# Nanobody design against a Chloroflexota DUF937 domain-containing protein

The target, a DUF937 domain-containing protein from a Chloroflexota bacterium: MFPFDQNNPQMYEQYAQAYQSGDHSGLDHNQLLDHVTQFMQYAPPGMQSGVLQQVFAQMGPQQRATFAQQAPAEYPMNGNDPQQMAQSFQQMGQQRPDLLGQLLGPGGLMSSPMAKMALTSIAGLAAGQMLQRR

The starting nanobody, numbered sequentially along its chain: QVQLQESGGGLVQPGGSLRLSCAASGSISSFLTMGWYRQAPGKQRELVAAIISGGSTYYADSVKGRFTISRDNAKNTVYLQMNSLKPEDTAVYYCTALRRGDYRLYWGQGTQVTVSS

Predicted structure:
């Protein structure tokens, strides 16, 4: 389960609600980053790709361009191609979680509001899938 | 600076069991997670199991119900109990650890597990 804490279903609901409302101001930036890095290491790759494809597809073109400008050289991103951005991000999160942290962490390359928005989108979509009923 | 030492690999018959151990040494830093990956010859490395500091666990579908991961947080040691082993489980098994704060990912040298068909 994301983030591998089976005993805290309230946290999954908190992330899903923050994503749906767009209000991530009450979420801890470091905790979000911890959970997203855990998701990128340990969630099934199909879930990772599906969540990331949706995150980048829902970004506006200016947000994608800003994100692509800050992408590490090892994981280049094309702001006009949300699917390619998702693939590059997935590789980075799996292989170099330290670079993901440098990009999206507090004081990182992305502004704190944009970093928290991206992290909340990943965590919230992942939590929503884990909360789905059969 | 962190060193991970695996032990417990070996040769086993199908249906048998092995227990892998991984001890961290050379550092007192806290880990966010510890886990096991495996790599068979000519294949990509794949996640087998992981455990976070709060005790929650994750398993790949191919090992769920057969493998159990556990951790002794005071010793920074992770264990992988492998039951009902199959030839498809043959691989080099790597211990991993993800450091809190900077998210550096550490790998052990690996231990060979061979399940004879």
């Amino acid at each position: 389960m994301f983030p591998f804490d089976q005993n805290n279903p309230q946290m999954y609901e908190q992330y899903a609600q923050a994503y749906q409302s767009g209000d991530h101001s009450g979420l801890d930036h470091n905790q979000l980053l911890d959970h997203v890095t855990q998701f990128m290491q340990y969630a099934p790759p199909g879930m990772q790709s599906g969540v990331l494809q949706q995150v980048f597809a829902q970004m506006g073109p200016q947000q994608r361009a800003t994100f692509a400008q800050q992408a590490p050289a090892e994981y280049p991103m094309n702001g006009n191609d949300p699917q390619q951005m998702a693939q590059s991000f997935q590789q980075m999160g799996q292989q170099r979680p330290d670079l993901l942290g440098q990009l999206l962490g507090p004081g990182g390359l992305m502004s704190s509001p944009m970093a928290k928005m991206a992290l909340t989108s990943i965590a919230g979509l992942a939590a929503g899938q884990m909360l789905q009923r059969r | 600076q962190v060193q991970l030492q695996e032990s417990g690999g070996g040769l086993v018959q199908p249906g048998g069991s092995l227990r892998l151990s991984c001890a961290a040494s050379g550092s007192i830093s806290s880990f966010l997670t510890m886990g096991w990956y495996r790599q068979a010859p000519g294949k990509q490395r794949e996640l087998v199991a992981a455990i976070i500091s709060g005790g929650s666990t994750y398993y790949a579908d191919s090992v769920k119900g057969r493998f159990t991961i556990s951790r002794d947080n005071a010793k920074n040691t992770v264990y992988l109990q492998m039951n009902s082993l199959k030839p498809e489980d043959t691989a080099v098994y790597y211990c991993t650890a993800l450091r809190r704060g900077d998210y550096r990912l550490y790998w052990g040298q690996g231990t060979q597990v061979t399940v004879s068909s």

All structures here are computed, and all outcomes are predictions drawn from their interfaces rather than measurements.

## Step 1: tyrosine 58 to asparagine, leucine 98 to phenylalanine, tyrosine 103 to isoleucine

This combination scores far below the starting design, which remains the running best. In that design, the binder's Tyr58 in CDR2 only grazes target Tyr42, and its Leu98 in CDR3 rests on target Pro97. Tyr103, also in CDR3, lies against the target's Leu33, Asp34, Thr37, Pro97 and Gly101, hydrogen bonds to Asp34 and pairs its backbone with that of Asp98. The variant cannot be placed reliably. Losing the tyrosine's broad ring and hydroxyl is a plausible cause, though the substitutions cannot be separated.

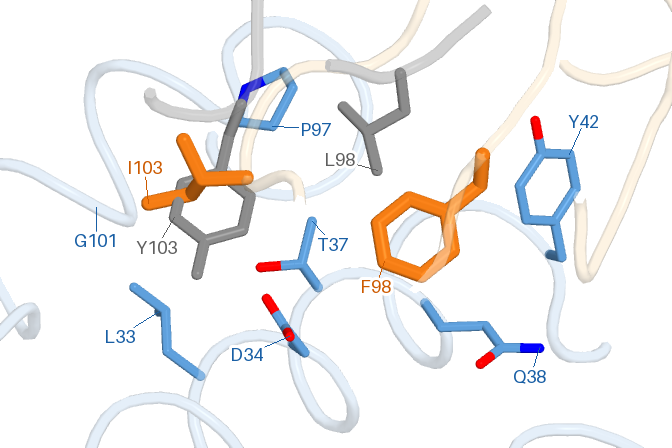
Tyrosine 103 to isoleucine and leucine 98 to phenylalanine near target Asp34, Thr37 and Pro97, with old side chains gray, new ones orange and target residues blue. These views use one predicted model apiece and draw its polar contacts as dashes; only those that persist from model to model count as bonds in the text.

## Step 2: leucine 32 to alanine

The substitution is predicted to be severely damaging. The binder's Leu32, in CDR1, packs against Asp34 and Gln38, one turn apart on a target helix. Alanine keeps no consistent contact, probably because a methyl group cannot reach that surface.

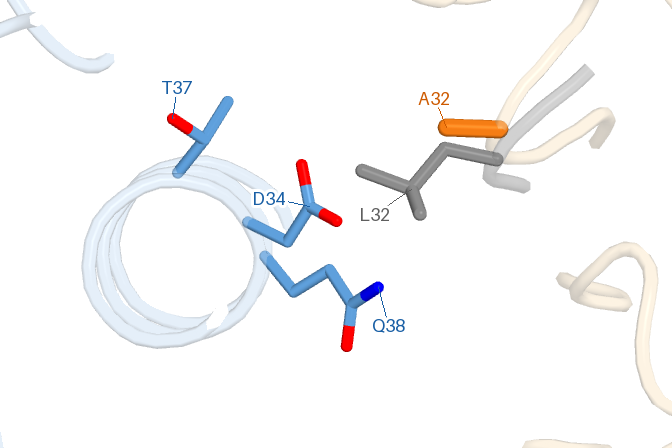
Leucine 32 to alanine beside target Asp34, Thr37 and Gln38.

## Step 3: aspartate 102 to serine

Serine is predicted to be tolerated, with no real gain, so the running best keeps aspartate. Either residue at this CDR3 position merely brushes target Asp98. Removing a negative charge near another might be expected to help, but the contact seems too marginal to matter.

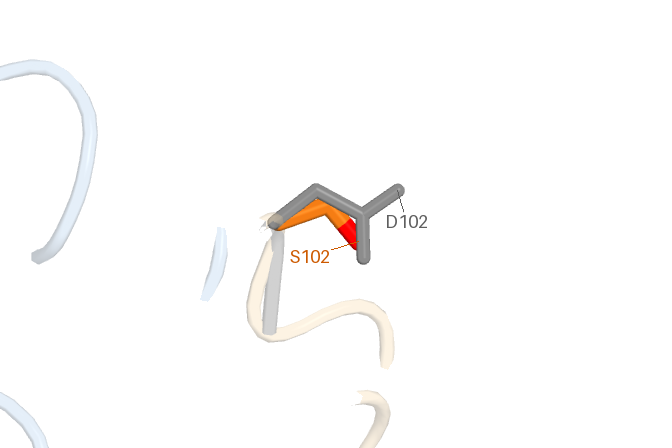
Aspartate 102 to serine, with no target residue near enough to draw.

## Step 4: leucine 32 to tyrosine, isoleucine 52 to methionine, threonine 57 to aspartate

The variant comes out far behind in the prediction. In the running best, Leu32 packs on target Asp34 and Gln38. In CDR2, Ile52 skims the target's Pro3, Phe4, Asp5 and Gln38, and Thr57 skims Gln6. No dependable pose emerges after the substitutions. A bulky ring at position 32 or a new charge near the target's acidic N-terminal region could contribute, but neither is isolated.

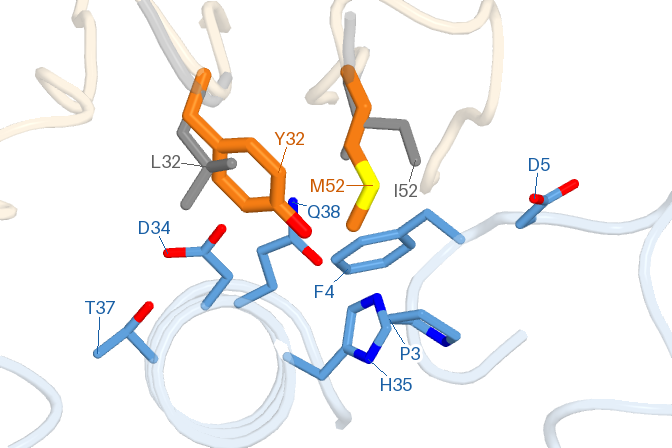
Isoleucine 52 to methionine and leucine 32 to tyrosine, overlaid on the earlier pose near target Pro3, Phe4, Asp34 and Gln38.

## Step 5: leucine 32 to tryptophan

Tryptophan scores far below the running best. Despite its larger surface, it holds no stable contact where leucine meets target Asp34 and Gln38. Together with the alanine result, this suggests that the site needs a medium-sized side chain of the right shape.

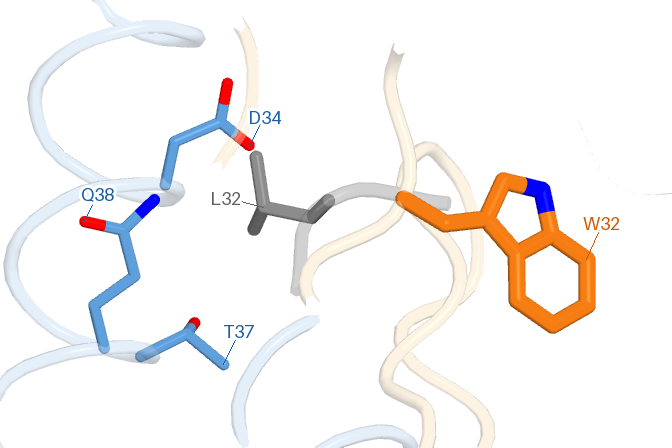
Leucine 32 to tryptophan beside target Asp34, Thr37 and Gln38.

## Step 6: threonine 33 to leucine, tyrosine 103 to isoleucine, leucine 105 to arginine

Together these are predicted to be highly damaging. The binder's Thr33, in CDR1, both packs against and hydrogen bonds to target Tyr42, and leucine has no hydroxyl for that bond. Tyr103 again loses its ring, while arginine puts a charge where Leu105 in CDR3 covers the nonpolar target Pro97. Any of these could explain why the model finds no convincing placement.

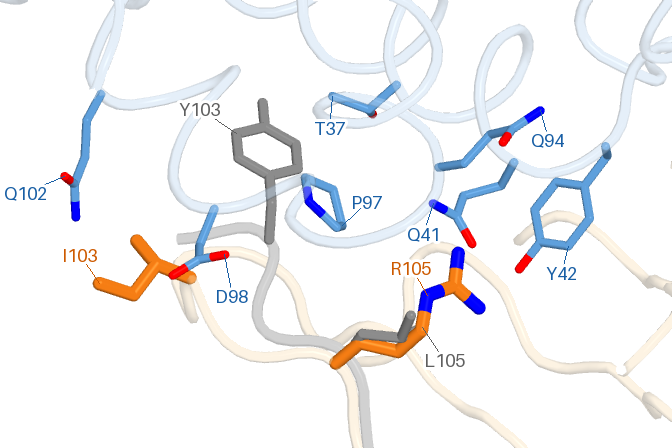
Tyrosine 103 to isoleucine and leucine 105 to arginine, overlaid on the earlier pose near target Thr37, Pro97 and Asp98.

## Step 7: threonine 57 to leucine

Leucine comes out ahead in the prediction, and this design becomes the running best. The position's own contacts do not explain the gain, since both residues only graze target Gln6. Nearby, the binder's Ile52 now packs on target Pro3 and Tyr42, and its Ser53 backbone hydrogen bonds to target Gln38. The salt bridge from binder Arg100 to target Asp34 disappears. The benefit may be indirect, through the way CDR2 settles.

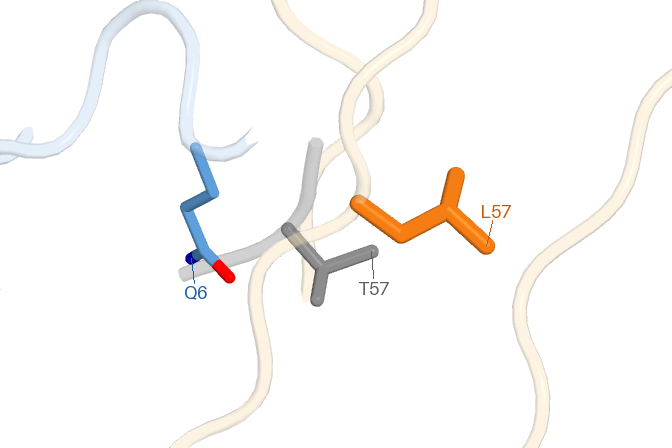
Threonine 57 to leucine near target Gln6.

## Step 8: threonine 33 to asparagine, isoleucine 52 to serine, serine 56 to tyrosine

This set scores far below the Leu57 running best. The binder's Asn33 still touches target Tyr42 but lacks threonine's hydrogen bond to it and its packing on Gln38. Ser52 gives up isoleucine's packing on target Pro3, Phe4 and Tyr42, and just brushes Gln38. Tyr56, in CDR2, trades serine's hydrogen bonds to target Asp5 and the Gln6 backbone for packing on Met1, Phe2 and Pro3.

The Arg100 salt bridge returns, but binder Ser53 loses its bonds to target Gln38, and framework Tyr37 loses its bond to the target Gln41 backbone. These losses around the target helix appear to outweigh the gains.

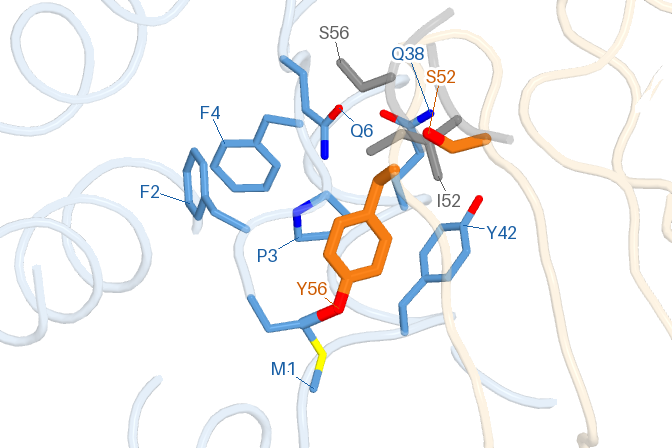
Serine 56 to tyrosine and isoleucine 52 to serine near target Met1, Phe2, Pro3, Gln38 and Tyr42.

## Step 9: isoleucine 52 to serine, serine 56 to tyrosine, tyrosine 58 to asparagine

The combination is predicted to be advantageous and becomes the running best, with Leu57 retained. The pose shifts, and CDR2 gathers around target Tyr42. Ser52 packs against that residue and hydrogen bonds to it through the binder backbone. Tyr56 replaces serine's bonds to target Asp5 and Gln6 with packing on Met1, Pro3 and Tyr42, plus a bond to the Met1 backbone. Where Tyr58 had no consistent contact, Asn58 packs on target Gln41 and Tyr42 and bonds to the Gln41 backbone.

The binder's Leu32 also reaches target Thr37, while its Thr33 leaves Gln38. Framework Tyr37 and Leu47 move from target Gln41 and Tyr42 to hydrogen bonds with Gln95. Ser52 and Tyr56 were also in step 8, so their value seems to depend on having Thr33, Asn58 or both.

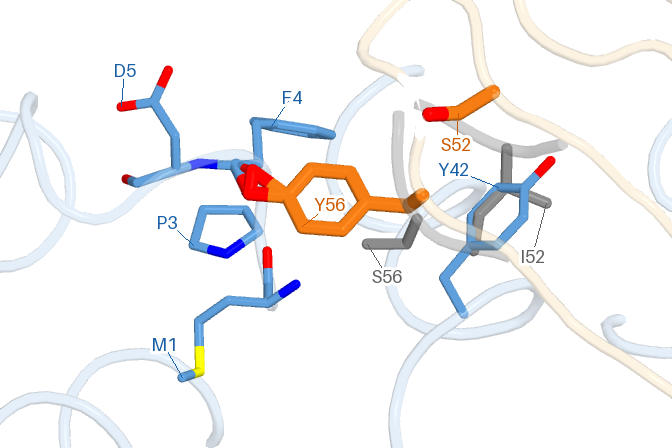
Serine 56 to tyrosine and isoleucine 52 to serine near target Met1, Pro3 and Tyr42, with the old binder overlaid on the new pose.

## Step 10: tyrosine 56 to threonine

Threonine falls far behind the new running best in the prediction. It only skims target Pro3, Phe4 and Asp5, losing the tyrosine's contacts with Met1 and Tyr42. The pose shifts, the binder's Thr33 bonds to target Gln38 instead of Tyr42, and its framework returns to the earlier contacts. The long aromatic side chain therefore seems to hold the step 9 arrangement in place.

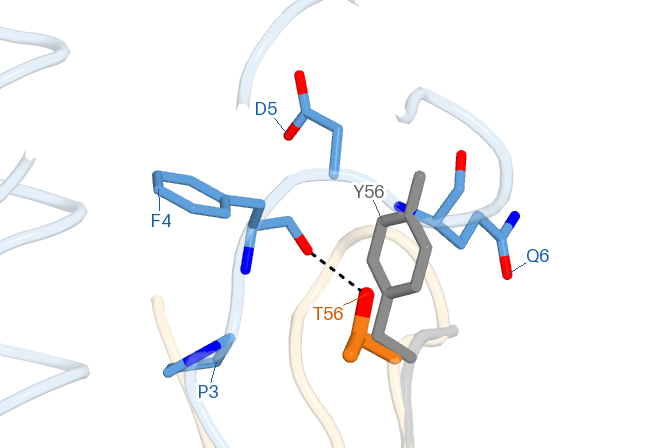
Tyrosine 56 to threonine near target Pro3, Phe4 and Asp5, with the old binder overlaid on the new pose.

## Step 11: alanine 50 to leucine, leucine 98 to lysine, tyrosine 103 to leucine

The prediction puts this variant far behind. In the running best, Ala50 in CDR2 sits against target Tyr42, and Leu98 packs on target Pro97 and Asp98. Tyr103 packs on the target's Leu33, Thr37 and Gly101, and hydrogen bonds to Asp34, Thr37 and the backbone of Leu33 and Asp34. The variant has no reliable pose. Crowding at position 50, charge at 98 and the missing tyrosine are all possible causes.

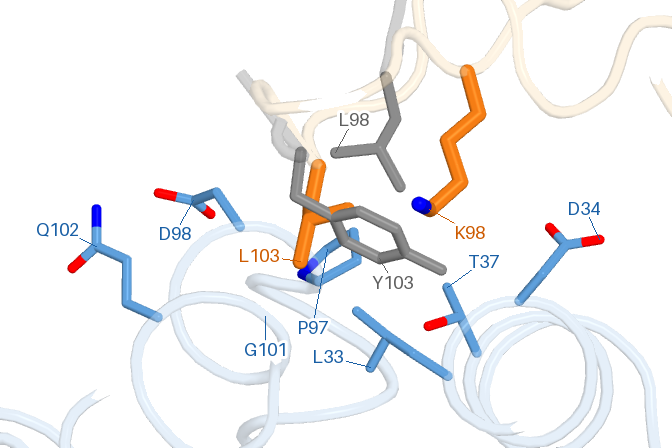
Tyrosine 103 to leucine and leucine 98 to lysine near target Leu33, Asp34, Thr37, Pro97 and Asp98.

## Step 12: arginine 100 to serine, glycine 101 to serine, tyrosine 103 to alanine

These CDR3 substitutions score far below the running best, and the complex cannot be modelled with confidence. The binder's Arg100 and Gly101 only graze target Asp34 and Asn30, respectively. That makes the loss of Tyr103's packing and hydrogen bonds the likeliest cause, although replacing glycine could also alter the loop.

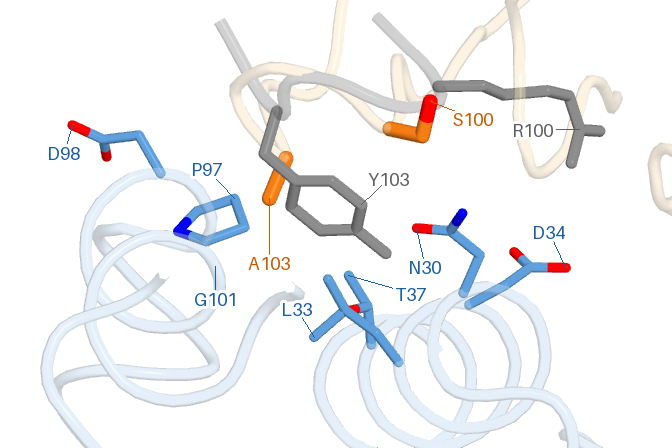
Tyrosine 103 to alanine and arginine 100 to serine near target Asn30, Leu33, Asp34 and Thr37.

## Step 13: leucine 57 to phenylalanine

Phenylalanine scores level with the running best, and leucine stays. Both have only glancing contact with target Tyr42, so this peripheral position appears to accept a larger hydrophobic group without profiting from it.

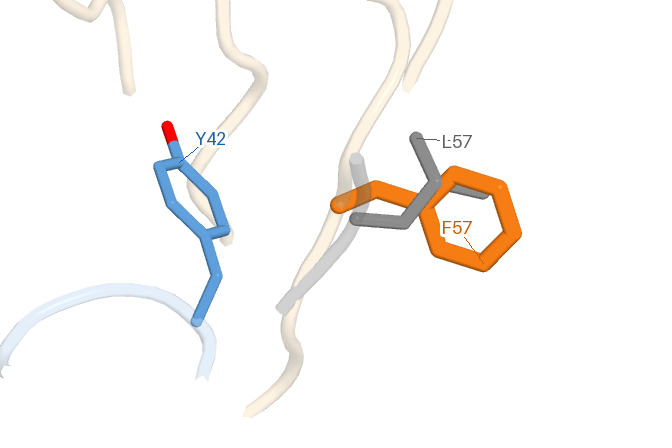
Leucine 57 to phenylalanine near target Tyr42.

## Step 14: threonine 33 to histidine, leucine 57 to methionine, glycine 101 to aspartate

This variant comes out behind in the prediction. The binder's His33 keeps the packing and hydrogen bond with target Tyr42 and adds packing on Thr37 and Gln41. Met57 grazes Tyr42 as leucine does, and Asp101 loses glycine's faint contact with target Asn30. The contacts do not explain the decline. Aspartate might strain CDR3 or be repelled by the acidic target surface, but it is not tested alone.

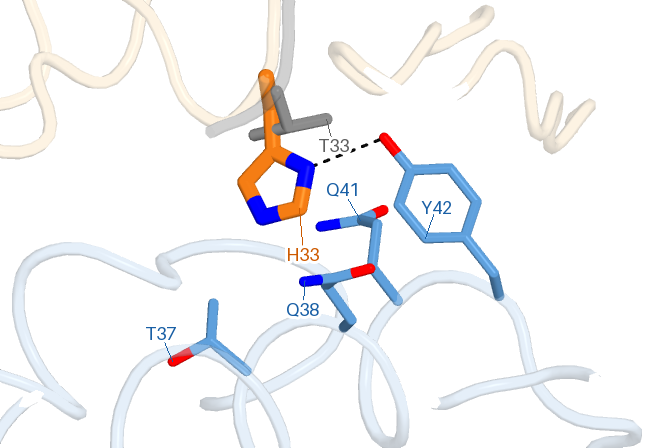
Threonine 33 to histidine beside target Thr37, Gln38, Gln41 and Tyr42.

## Step 15: tyrosine 103 to leucine

On its own, this substitution is predicted to be severely damaging and leaves no trustworthy pose. Leucine is hydrophobic, but it has neither a flat ring to lie among target Leu33, Thr37 and Gly101 nor a hydroxyl to bond near Asp34. Loss of this tyrosine could by itself account for step 11.

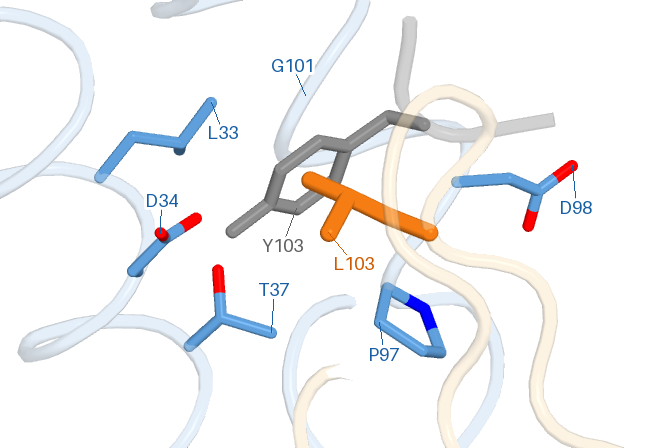
Tyrosine 103 to leucine among target Leu33, Asp34, Thr37 and Gly101.

## Step 16: asparagine 58 to aspartate

Aspartate scores far below asparagine. It leaves target Gln41 and Tyr42 and touches Met1 instead. The two side chains are similar in shape, but only the amide can donate a hydrogen bond to a backbone carbonyl, which probably explains the loss at Gln41. The pose shifts, breaking the bonds from binder Thr33 to target Tyr42 and from binder Tyr37 to target Gln95. New bonds from Thr33 to target Gln38 and from Tyr56 to target Asp5 do not compensate.

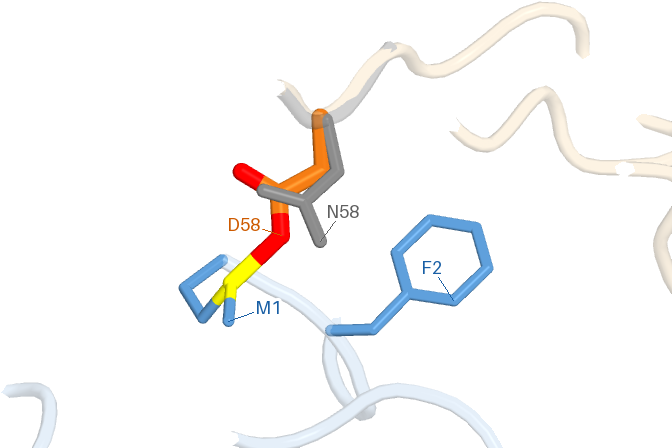
Asparagine 58 to aspartate near target Met1 and Phe2, with the old binder overlaid on the new pose.

## Step 17: asparagine 58 to leucine, arginine 100 to asparagine, tyrosine 103 to histidine

The prediction places this set far behind, with no credible pose. The binder's Leu58 cannot make asparagine's bond to target Gln41, and His103, though aromatic and polar, is shorter than tyrosine. Arg100 has little contact with target Asp34 to lose. The first two changes are the likelier causes, but their shares are unknown.

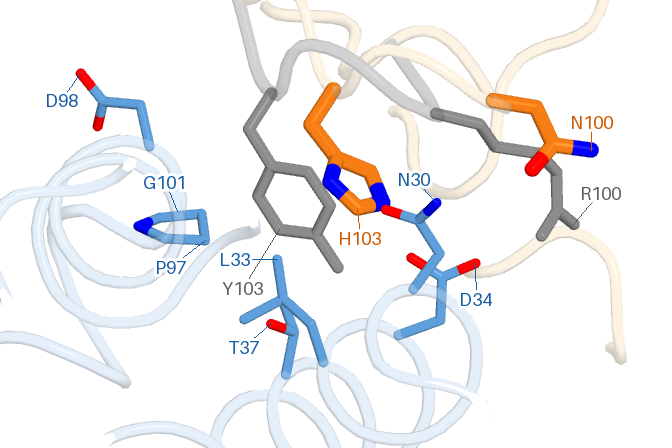
Tyrosine 103 to histidine and arginine 100 to asparagine, overlaid on the earlier pose near target Asn30, Leu33, Asp34 and Thr37.

## Step 18: threonine 33 to serine

Serine scores below the running best. It keeps the hydrogen bond to target Tyr42 and adds one to Gln41, but no longer packs on Tyr42. The binder's Tyr103 also loses its bonds to target Thr37 and the Leu33 backbone. Threonine's methyl group may help seat the binder in a way that an extra polar contact cannot replace.

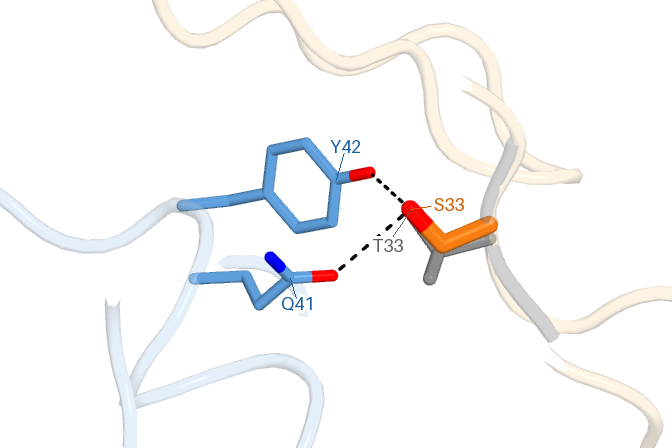
Threonine 33 to serine beside target Gln41 and Tyr42.

## What the predictions favor for this target

The best design overall comes from step 9 and scores far above the start, with a confidently predicted interface. It carries isoleucine 52 to serine, serine 56 to tyrosine, threonine 57 to leucine and tyrosine 58 to asparagine.

Its sequence is: QVQLQESGGGLVQPGGSLRLSCAASGSISSFLTMGWYRQAPGKQRELVAAISSGGYLNYADSVKGRFTISRDNAKNTVYLQMNSLKPEDTAVYYCTALRRGDYRLYWGQGTQVTVSS

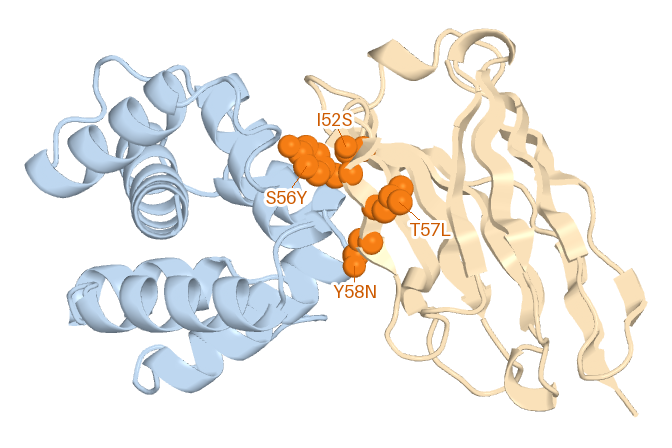
The whole final complex, with the target pale blue, the binder pale orange and side chains that differ from the start as orange spheres.

The predictions favor a binder that surrounds target Tyr42. Here that means threonine at binder position 33 for both packing and a hydrogen bond, a tyrosine at 56 that also reaches target Met1 and Pro3, and an amide at 58 for the target Gln41 backbone. Small Ala50 and Ser52 complete the site, though neither is tested alone. Position 57 does equally well with leucine or phenylalanine.

Along the target helix from Leu33 to Gln38, the predictions favor a medium-sized leucine at binder position 32 and a tyrosine at 103, where every variant with a replacement loses a reliable pose. Binder Leu98 and Leu105 cover target Pro97 and Asp98, and framework Tyr37 and Leu47 bond to target Gln95, although their individual importance is not established.

The substitutions to avoid are alanine or tryptophan at binder position 32, serine at 33, threonine at 56, aspartate at 58 and removal of Tyr103. Charge pairing appears to matter less than close packing combined with well-placed neutral hydrogen bonds, since the best design does without the starting salt bridge.